# Substitutions in a nanobody against a mannitol phosphotransferase component

The target came from the mannitol-specific phosphotransferase system IIBC component of *Actinomadura luteofluorescens*, and may be a single domain of it.

Target sequence: MNGKDIRKLVIACDAGMGSSVMLAGQLRKALRKQDVAVEHTPVDAIPADADVVVCHTGLAARARRGAGGTPVIPFEVYLGDPAVDRLVKAIKDGGEVDA

Starting nanobody (VHH) sequence: QVQLQESGGGLVMTGGSLRLSCAVSGRIDDNYIMAWFRQAPGKEREFVSGMELRDGKTYSADSVKDRFTISRDKTKNTVYLQMNSLKPEDTAVYYCAAFQEADEDSTDGLFAYKYWGQGTQVTVSS

Computed backbone of the complex, before any changes:
């Protein structure tokens, strides 16, 4: 999937965690000039219209079961994780998004 | 260049308190996030608490949000982590970090630069 095709980014989280709110805010700021909606939802309620799902590695298996064929990008660290940085670059530059 | 030096770590009993300090050398401004991370033996480094310097908004990991508070003294160019109600599970090396947010027009990820301190050991005994 090319990053320029992403219109809806969903952060899958465990019951509305404060760290997911921070990550969503950072992503909205970084992607402000891109046509991308950033949302956070419980991992068991991933919307069908998500183009990419981002979640902590501890939730990745659950997210993949709930995401259908939507790519799931796991991260280890809520602030500064390279996987999140690569996703942001791909959205801005039109690079490939790895699942 | 930004340089960070932590202090205030040590040995403390369960239920005790410590305040960590992070002295900042160099210029930081509104496009930085100051943060504390920790790494326990055999574990990955994890986020503890952070502050956006633009508006002072703070965030903490759920495991510490009711016990740890990040704060800043701008006149001393110092960031603090107040740790209360300490538990053995809080034992770790604690790192101060300064992350410069990337320009929204740039092709960088979320951050242009990431600066780390050397770490300070916190040990919580039963």
């Amino acid at each position: 999937m090319n990053g320029k095709d992403i219109r809806k980014l969903v952060i899958a989280c465990d019951a509305g965690m404060g760290s997911s709110v921070m990550l969503a805010g950072q992503l909205r700021k970084a992607l402000r000039k891109q046509d991308v909606a950033v949302e956070h939802t419980p991992v068991d309620a991933i919307p069908a219209d998500a183009d990419v799902v981002v979640c902590h590695t501890g939730l990745a298996a659950r997210a993949r079961r709930g995401a259908g064929g939507t790519p799931v990008i796991p991260f280890e660290v809520y602030l500064g994780d390279p996987a999140v940085d690569r996703l942001v670059k791909a959205i801005k530059d039109g690079g490939e998004v790895d699942a | 260049q930004v340089q960070l030096q932590e202090s205030g770590g040590g040995l403390v009993m369960t239920g005790g308190s410590l305040r960590l300090s992070c002295a900042v050398s160099g210029r930081i401004d509104d496009n930085y996030i100051m943060a504390w991370f920790r790494q326990a033996p055999g574990k990955e480094r994890e986020f503890v608490s952070g502050m956006e310097l633009r508006d002072g908004k703070t965030y903490s990991a759920d495991s510490v949000k009711d016990r740890f508070t990040i704060s800043r003294d701008k006149t001393k160019n110092t960031v603090y982590l107040q740790m209360n109600s300490l538990k053995p599970e809080d034992t770790a090396v604690y790192y101060c970090a300064a992350f410069q947010e990337a320009d929204e027009d740039s092709t960088d990820g979320l951050f242009a630069y990431k600066y780390w301190g050397q770490g300070t050991q916190v040990t919580v005994s039963s």

Residues are numbered sequentially along each chain, without an antibody numbering scheme. The target site combined a helical stretch bearing Met22, Gln26 and Lys29, the adjoining loop residues Arg32 and Lys33, a loop with exposed hydrophobic residues from Val77 to Leu79, and a helix bearing Asp85, Lys89 and Lys92. The nanobody approached it with its framework and all three complementarity-determining regions (CDRs).

All structures and binding effects here came from computation rather than experiment. Each step altered the baseline, meaning the best design up to that point, and was compared with it.

## Step 1: p.Gly109Asn

The CDR3 substitution p.Gly109Asn ranked worse than the starting design. Glycine had only grazed target Asp85 and Val88, whereas asparagine rested against Asp85, and binder Phe47 gained contact with target Tyr78. Added contact did not explain the decline; the loop may have needed glycine's backbone freedom. The baseline was unchanged.

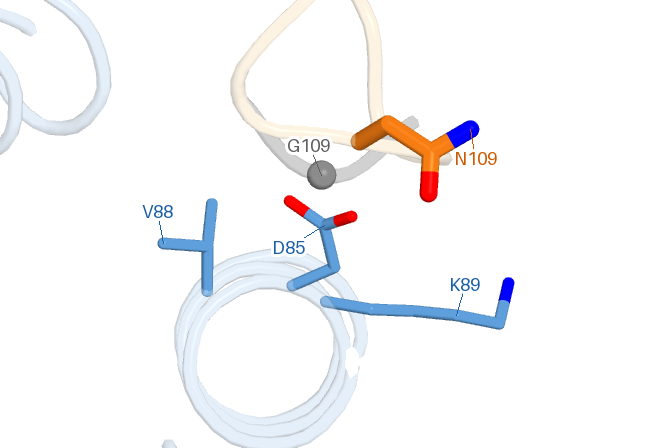
The p.Gly109Asn substitution beside target Asp85, Val88 and Lys89, with the old side chain gray, the new one orange and target residues blue. These views use one predicted model apiece and draw its polar contacts as dashes; the description keeps to bonds found in a majority of the models.

## Step 2: p.Glu104Trp

Predicted affinity was far lower with p.Glu104Trp, also in CDR3. The glutamate had formed salt bridges with target Arg32 and Lys33, a pairing that a bulky, neutral indole cannot reproduce. The variant could not be placed reliably on the target, so charge loss and crowding remained only possible explanations. Glu104 was retained.

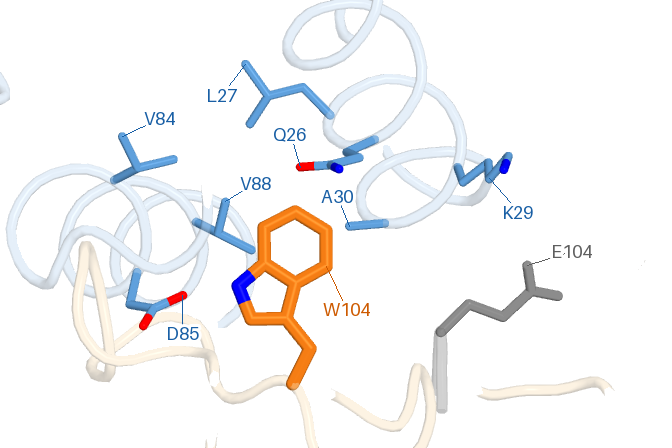
The p.Glu104Trp variant laid onto the earlier pose, with target residues including Gln26, Lys29 and Asp85.

## Step 3: p.Ser106Thr

The CDR3 substitution p.Ser106Thr was computed to be favorable. Serine's backbone had hydrogen-bonded to target Lys92, yet threonine made no persistent contact. Elsewhere, binder Glu101 settled against target Gln26 and Lys29, and binder Ala102 against target Ala30, while the salt bridge from binder Glu52 to target Lys29 and some nonpolar contacts disappeared. Threonine's branched side chain may have acted indirectly by reshaping the loop. This variant became the baseline.

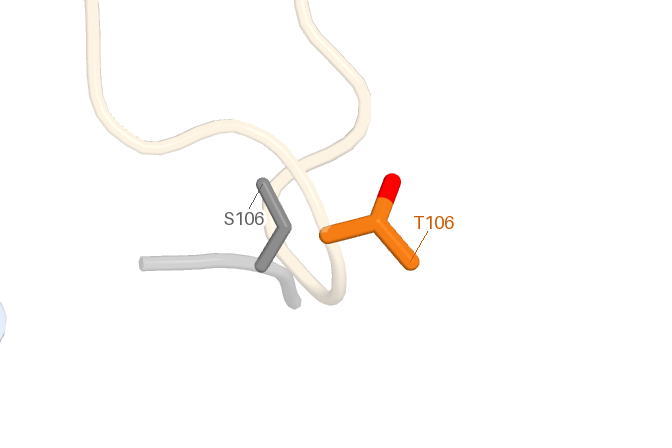
The p.Ser106Thr substitution, with no target residue near enough to be drawn.

## Step 4: p.Glu101Trp

With p.Glu101Trp in CDR3, the design ranked worse. Glutamate had hydrogen-bonded to target Gln26 and paired with the positive charge of target Lys29. Tryptophan lay against both residues but made neither polar interaction, and binder Ile33 shifted from target Met22 and Gln26 to Leu79. Surface coverage apparently could not replace complementary chemistry, and Glu101 stayed.

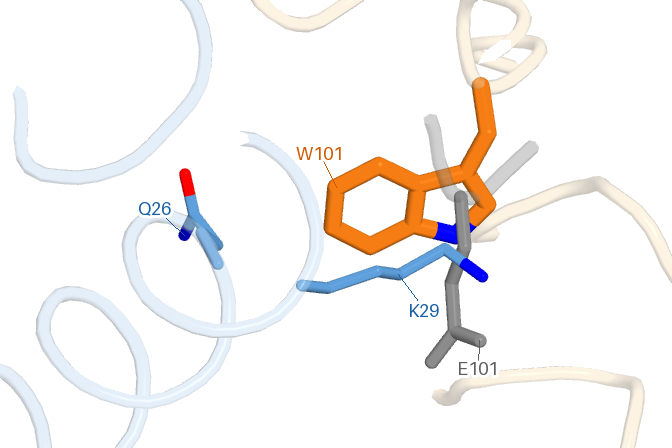
Target Gln26 and Lys29 beside p.Glu101Trp.

## Step 5: p.Asp108Asn

Predicted affinity fell with p.Asp108Asn. This CDR3 aspartate had made a salt bridge and a backbone hydrogen bond with target Lys89, while sitting near the similarly charged target Asp93. Asparagine removed that potential repulsion but merely leaned on Lys89. In this background, the lost bonds may have outweighed the relief. The substitution was not carried forward.

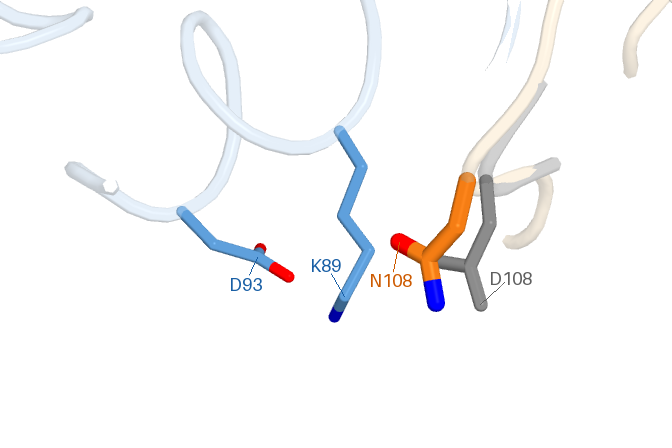
The p.Asp108Asn substitution with target Lys89 and Asp93.

## Step 6: p.Phe99Leu

The CDR3 substitution p.Phe99Leu was computed to be unfavorable. Both side chains contacted target Leu79, and binder Glu52 even recovered its salt bridge to target Lys29, so the contacts offered no clear cause. The broader aromatic ring may have filled the space or supported the loop better. Phe99 remained.

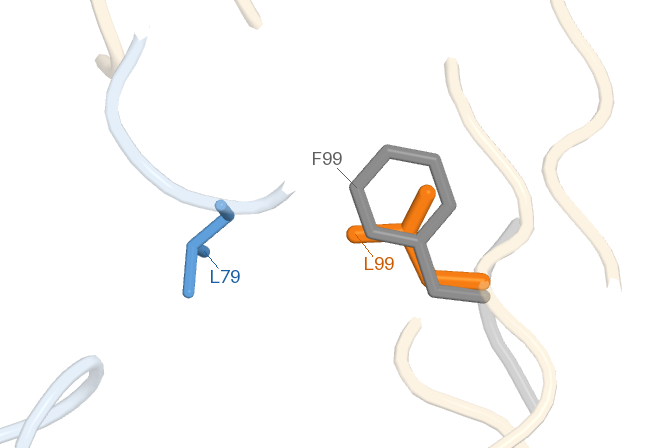
Target Leu79 next to p.Phe99Leu.

## Step 7: p.Ile33Val and p.Tyr59Ser

Combining p.Ile33Val in CDR1 with p.Tyr59Ser in CDR2 left predicted affinity about the same. The shorter valine kept target Gln26 but no longer reached Met22. Tyrosine had covered target Gly18, Val21 and Met22; serine still touched Met22 and hydrogen-bonded to the Gly18 backbone, as binder Asp62 now also did. New polar bonds may have offset lost packing, although the separate effects were unresolved. Neither substitution was adopted.

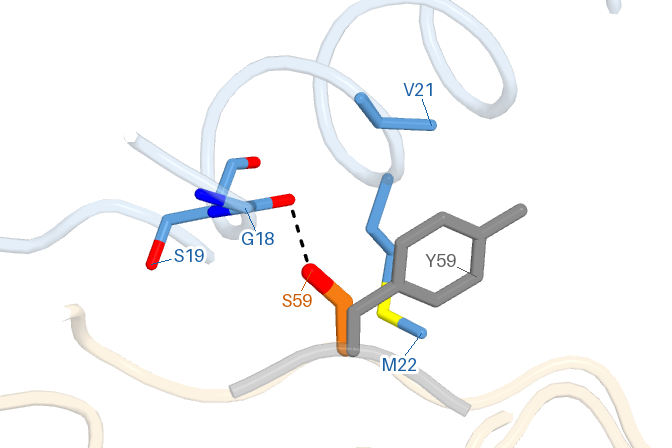
The p.Tyr59Ser substitution with target Gly18, Ser19, Val21 and Met22.

## Step 8: p.Gly50Trp and p.Asp108Gln

The pair p.Gly50Trp in CDR2 and p.Asp108Gln in CDR3 ranked far worse. Where glycine had scarcely reached target Met22, tryptophan pressed against Met22, Gln26 and Leu79, and binder Phe47 lost its contact with target Leu79. Glutamine preserved the backbone hydrogen bond to target Lys89 but not the salt bridge. Crowding, charge loss or both could have been responsible. The baseline stood.

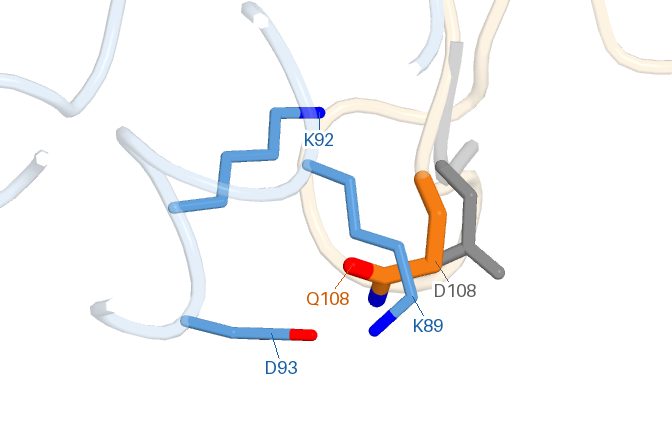
The p.Asp108Gln substitution near target Lys89, Lys92 and Asp93.

## Step 9: p.Ala35Leu

Predicted affinity was higher with p.Ala35Leu in CDR1. Alanine had made no lasting contact with the target, whereas leucine reached target Met22 without disturbing other contacts. A longer aliphatic side chain suits methionine's flexible, nonpolar surface, and it probably filled unused space. The new baseline carried Leu35 and Thr106.

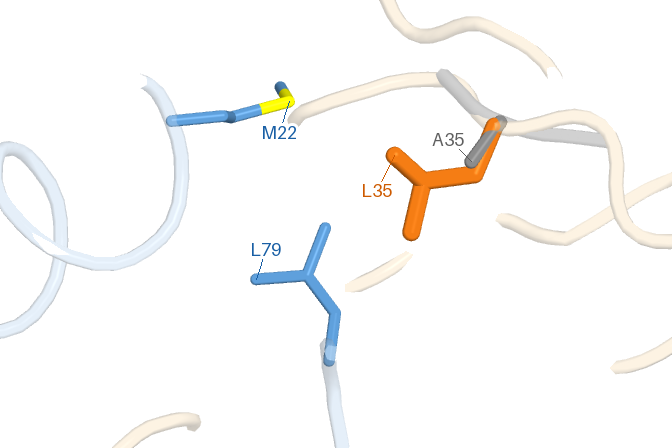
The p.Ala35Leu substitution with target Met22 and Leu79.

## Step 10: p.Glu101Pro and p.Lys114Gly

Together, the CDR3 substitutions p.Glu101Pro and p.Lys114Gly were computed to be strongly unfavorable. Proline gave up glutamate's bonds to target Gln26 and Lys29 and only brushed Gln26. Glycine gave up lysine's salt bridge to target Asp85 and its hydrogen bond to the target Gly80 backbone. Two polar anchors vanished at once, so the cost could not be divided between them. Both original residues were kept.

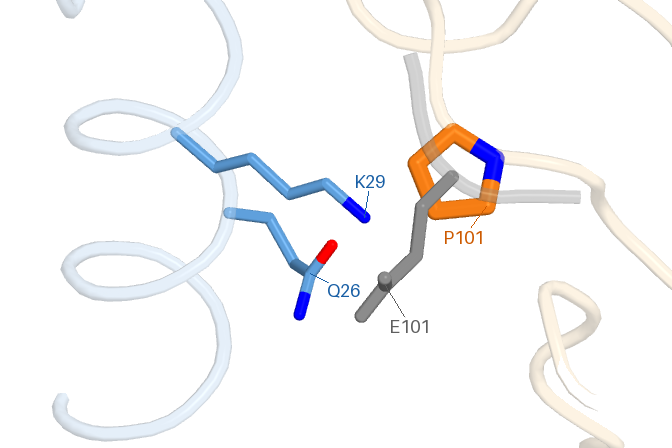
The p.Glu101Pro substitution beside target Gln26 and Lys29.

## Step 11: p.Gly50Trp

On its own, p.Gly50Trp ranked far worse. The indole contacted target Ser19, Met22 and Leu79, but binder Ile33 and Leu35 both lost target Met22, and Ile33 also lost target Gln26. The large ring seemed to displace its neighbors from a surface they already covered. It could therefore have accounted for much of the decline in step 8, though the baseline had since changed. Gly50 stayed.

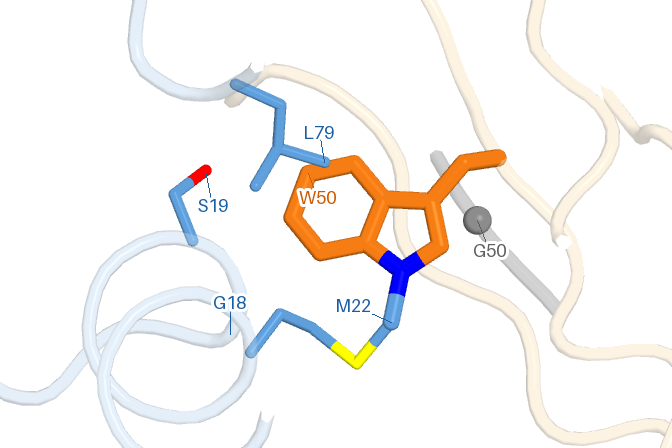
Target Gly18, Ser19, Met22 and Leu79 around p.Gly50Trp.

## Step 12: p.Tyr59Lys and p.Glu101Gly

Predicted affinity was lower when p.Tyr59Lys in CDR2 accompanied p.Glu101Gly in CDR3. Lysine lay against target Ser19 and Tyr78 instead of tyrosine's nonpolar partners, Val21 and Met22. Glycine retained only faint contact with target Gln26 and Lys29, and binder Leu35 lost target Met22. A new hydrogen bond from binder Asn31 to target Lys29 apparently did not compensate. Neither substitution could be singled out, and neither was kept.

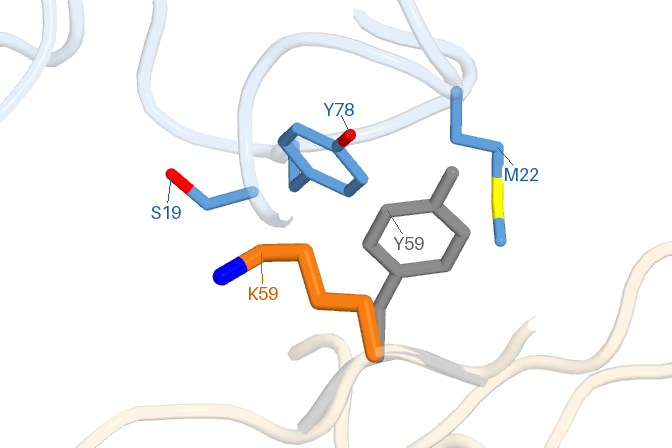
The p.Tyr59Lys substitution with target Ser19, Met22 and Tyr78, the old binder laid onto the new pose.

## Step 13: p.Thr106Ser

The reversion p.Thr106Ser ranked about level with the baseline. Serine restored the backbone hydrogen bond from this position to target Lys92, while binder Thr107 lost its own bond to that lysine and binder Ala102 left target Ala30. The loop appeared to trade comparable contacts, suggesting that threonine's advantage in step 3 depended on context. Thr106 remained in the baseline.

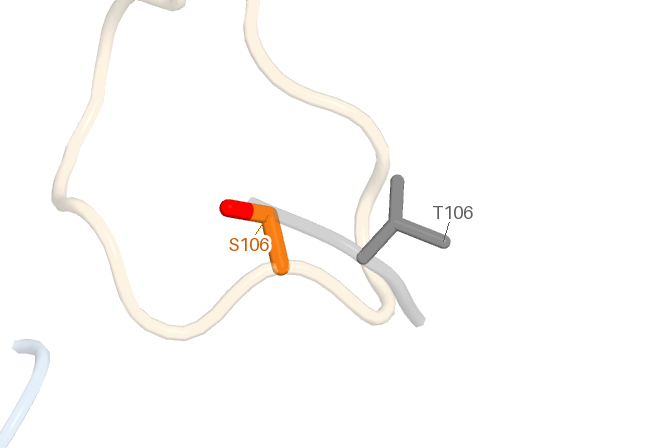
The p.Thr106Ser substitution, with no target residue within drawing range.

## Step 14: p.Glu101Pro

Introduced alone, p.Glu101Pro gave a far lower predicted affinity. The hydrogen bond to target Gln26 and salt bridge to target Lys29 were again lost, as was the contact of binder Ala102 with target Ala30. Proline also restricts the backbone, which may explain why it cost more than tryptophan had. It was sufficient for a decline like that in step 10, leaving the effect of p.Lys114Gly unknown. Glu101 was retained.

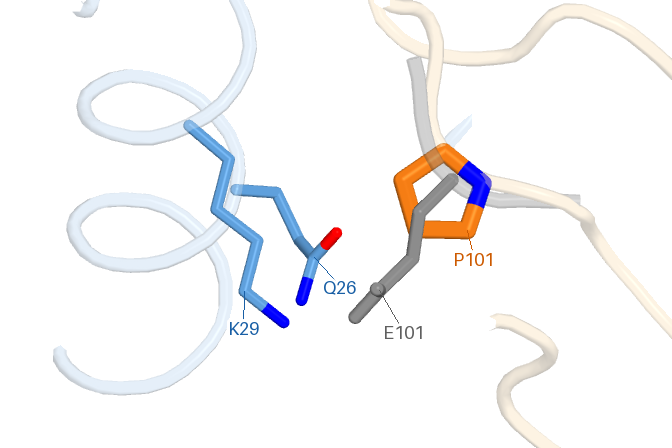
Target Gln26 and Lys29 alongside the single substitution p.Glu101Pro.

## Step 15: p.Ile33Leu

The CDR1 substitution p.Ile33Leu was computed to be roughly neutral. Leucine contacted target Met22 and Gln26 just as isoleucine had, and binder Asp62 picked up contact with target Ala15. The two isomers offer similar nonpolar volume, and the position seemed indifferent to their branching. The baseline kept Ile33.

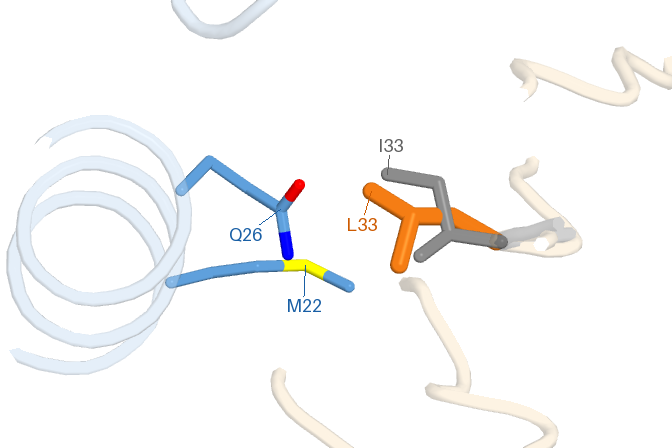
The p.Ile33Leu substitution against target Met22 and Gln26.

## Step 16: p.Gly50Arg and p.Phe111Tyr

A design with p.Gly50Arg in CDR2 and p.Phe111Tyr in CDR3 ranked far worse. No dependable binding arrangement emerged, so new contacts could not be read. Arginine brought bulk and charge where glycine had skimmed target Met22, and tyrosine added a hydroxyl to a ring that had rested on target Gln26 and Leu79. Either might have been hard to bury. Both were discarded.

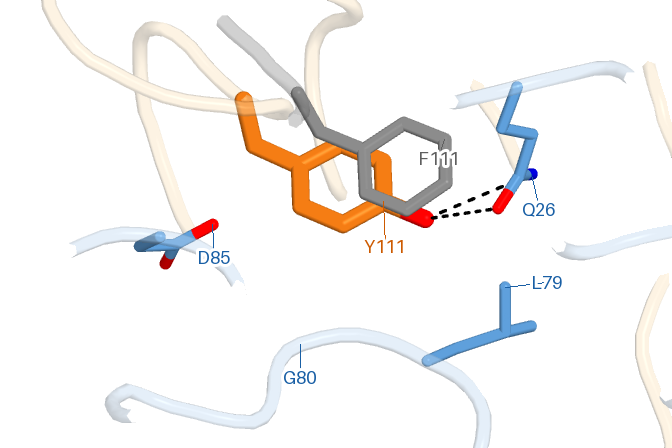
The p.Phe111Tyr substitution with target Gln26, Leu79, Gly80 and Asp85.

## Step 17: p.Asp105Asn and p.Asp108Asn

Predicted affinity rose with the CDR3 pair p.Asp105Asn and p.Asp108Asn. The aspartates had formed salt bridges with target Lys33 and Lys89, respectively. Asn105 had no consistent partner, and Asn108 only lightly touched target Asp85 and Lys89. Binder Glu104 switched its salt bridge from target Arg32 to Lys33, and binder Thr106 took over its backbone hydrogen bond to target Lys92.

These contacts did not readily explain the gain. Removing negative charge may have eased repulsion within the acidic loop and with target Asp93. Because p.Asp108Asn alone had ranked worse on an earlier baseline and p.Asp105Asn was never tried alone, the credit belonged to the pair, which entered the baseline.

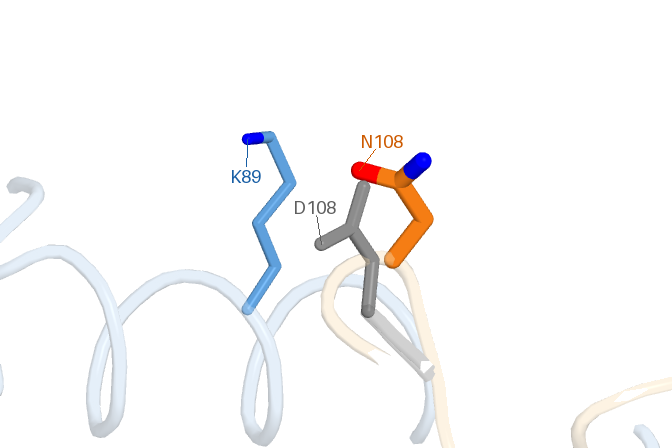
The p.Asp108Asn substitution near target Lys89.

## Step 18: p.Gly50Thr

The CDR2 substitution p.Gly50Thr was computed to be unfavorable. Threonine reached target Met22 and Leu79, but as in step 11, binder Ile33 and Leu35 lost target Met22, and Ile33 lost target Gln26. Binder Arg54 also approached the positively charged target Lys29. Even a modest side chain seemed to disrupt neighboring packing, and Gly50 was kept.

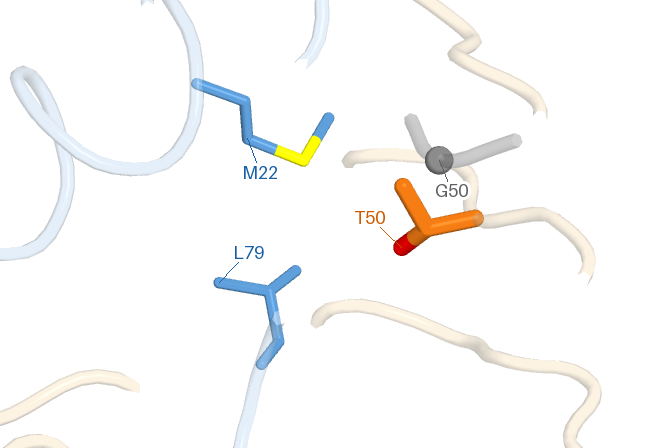
The p.Gly50Thr substitution with target Met22 and Leu79.

## The resulting design

The best design was the baseline from step 17, carrying p.Ala35Leu, p.Asp105Asn, p.Ser106Thr and p.Asp108Asn. It ranked far better than the starting nanobody, and its interface was predicted with confidence.

Final sequence: QVQLQESGGGLVMTGGSLRLSCAVSGRIDDNYIMLWFRQAPGKEREFVSGMELRDGKTYSADSVKDRFTISRDKTKNTVYLQMNSLKPEDTAVYYCAAFQEADENTTNGLFAYKYWGQGTQVTVSS

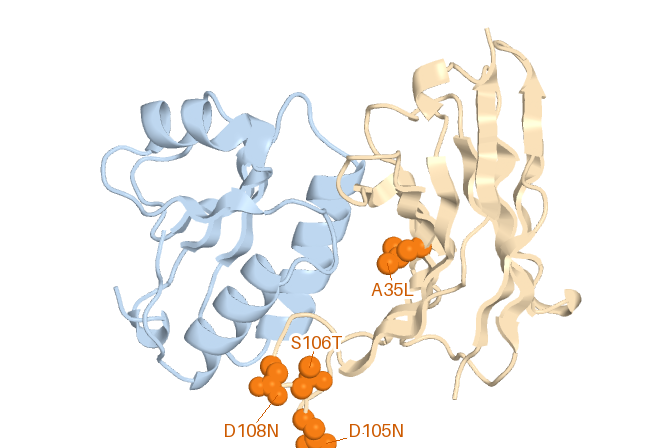
The whole final complex, with the target pale blue, the binder pale orange and side chains that differ from the start as orange spheres.

## What the predictions favored against this target

The predictions favored nonpolar coverage of target Met22 and Leu79. Binder Leu35, Ile33 and Tyr59 gathered around the methionine, with leucine serving equally well at position 33. Binder Phe37, Phe47 and Phe111 met the leucine, and phenylalanine was preferred to leucine at position 99. Binder position 50 was best left as glycine, since every variant with a side chain there ranked lower.

Around this core, the models favored well-placed charges: binder Glu101 against target Gln26 and Lys29, and binder Glu104 beside target Lys33. Binder Glu52 also paired with target Lys29, and binder Lys114 with target Asp85, although neither was tested alone. Neutral amides at binder positions 105 and 108 were favored as a pair, so not every salt bridge was worth keeping.

The predictions argued against proline or tryptophan at binder position 101, tryptophan at 104 and asparagine at 109. Added bulk was favored where it appeared to fill a gap, and disfavored where it displaced neighbors or replaced a well-matched charge.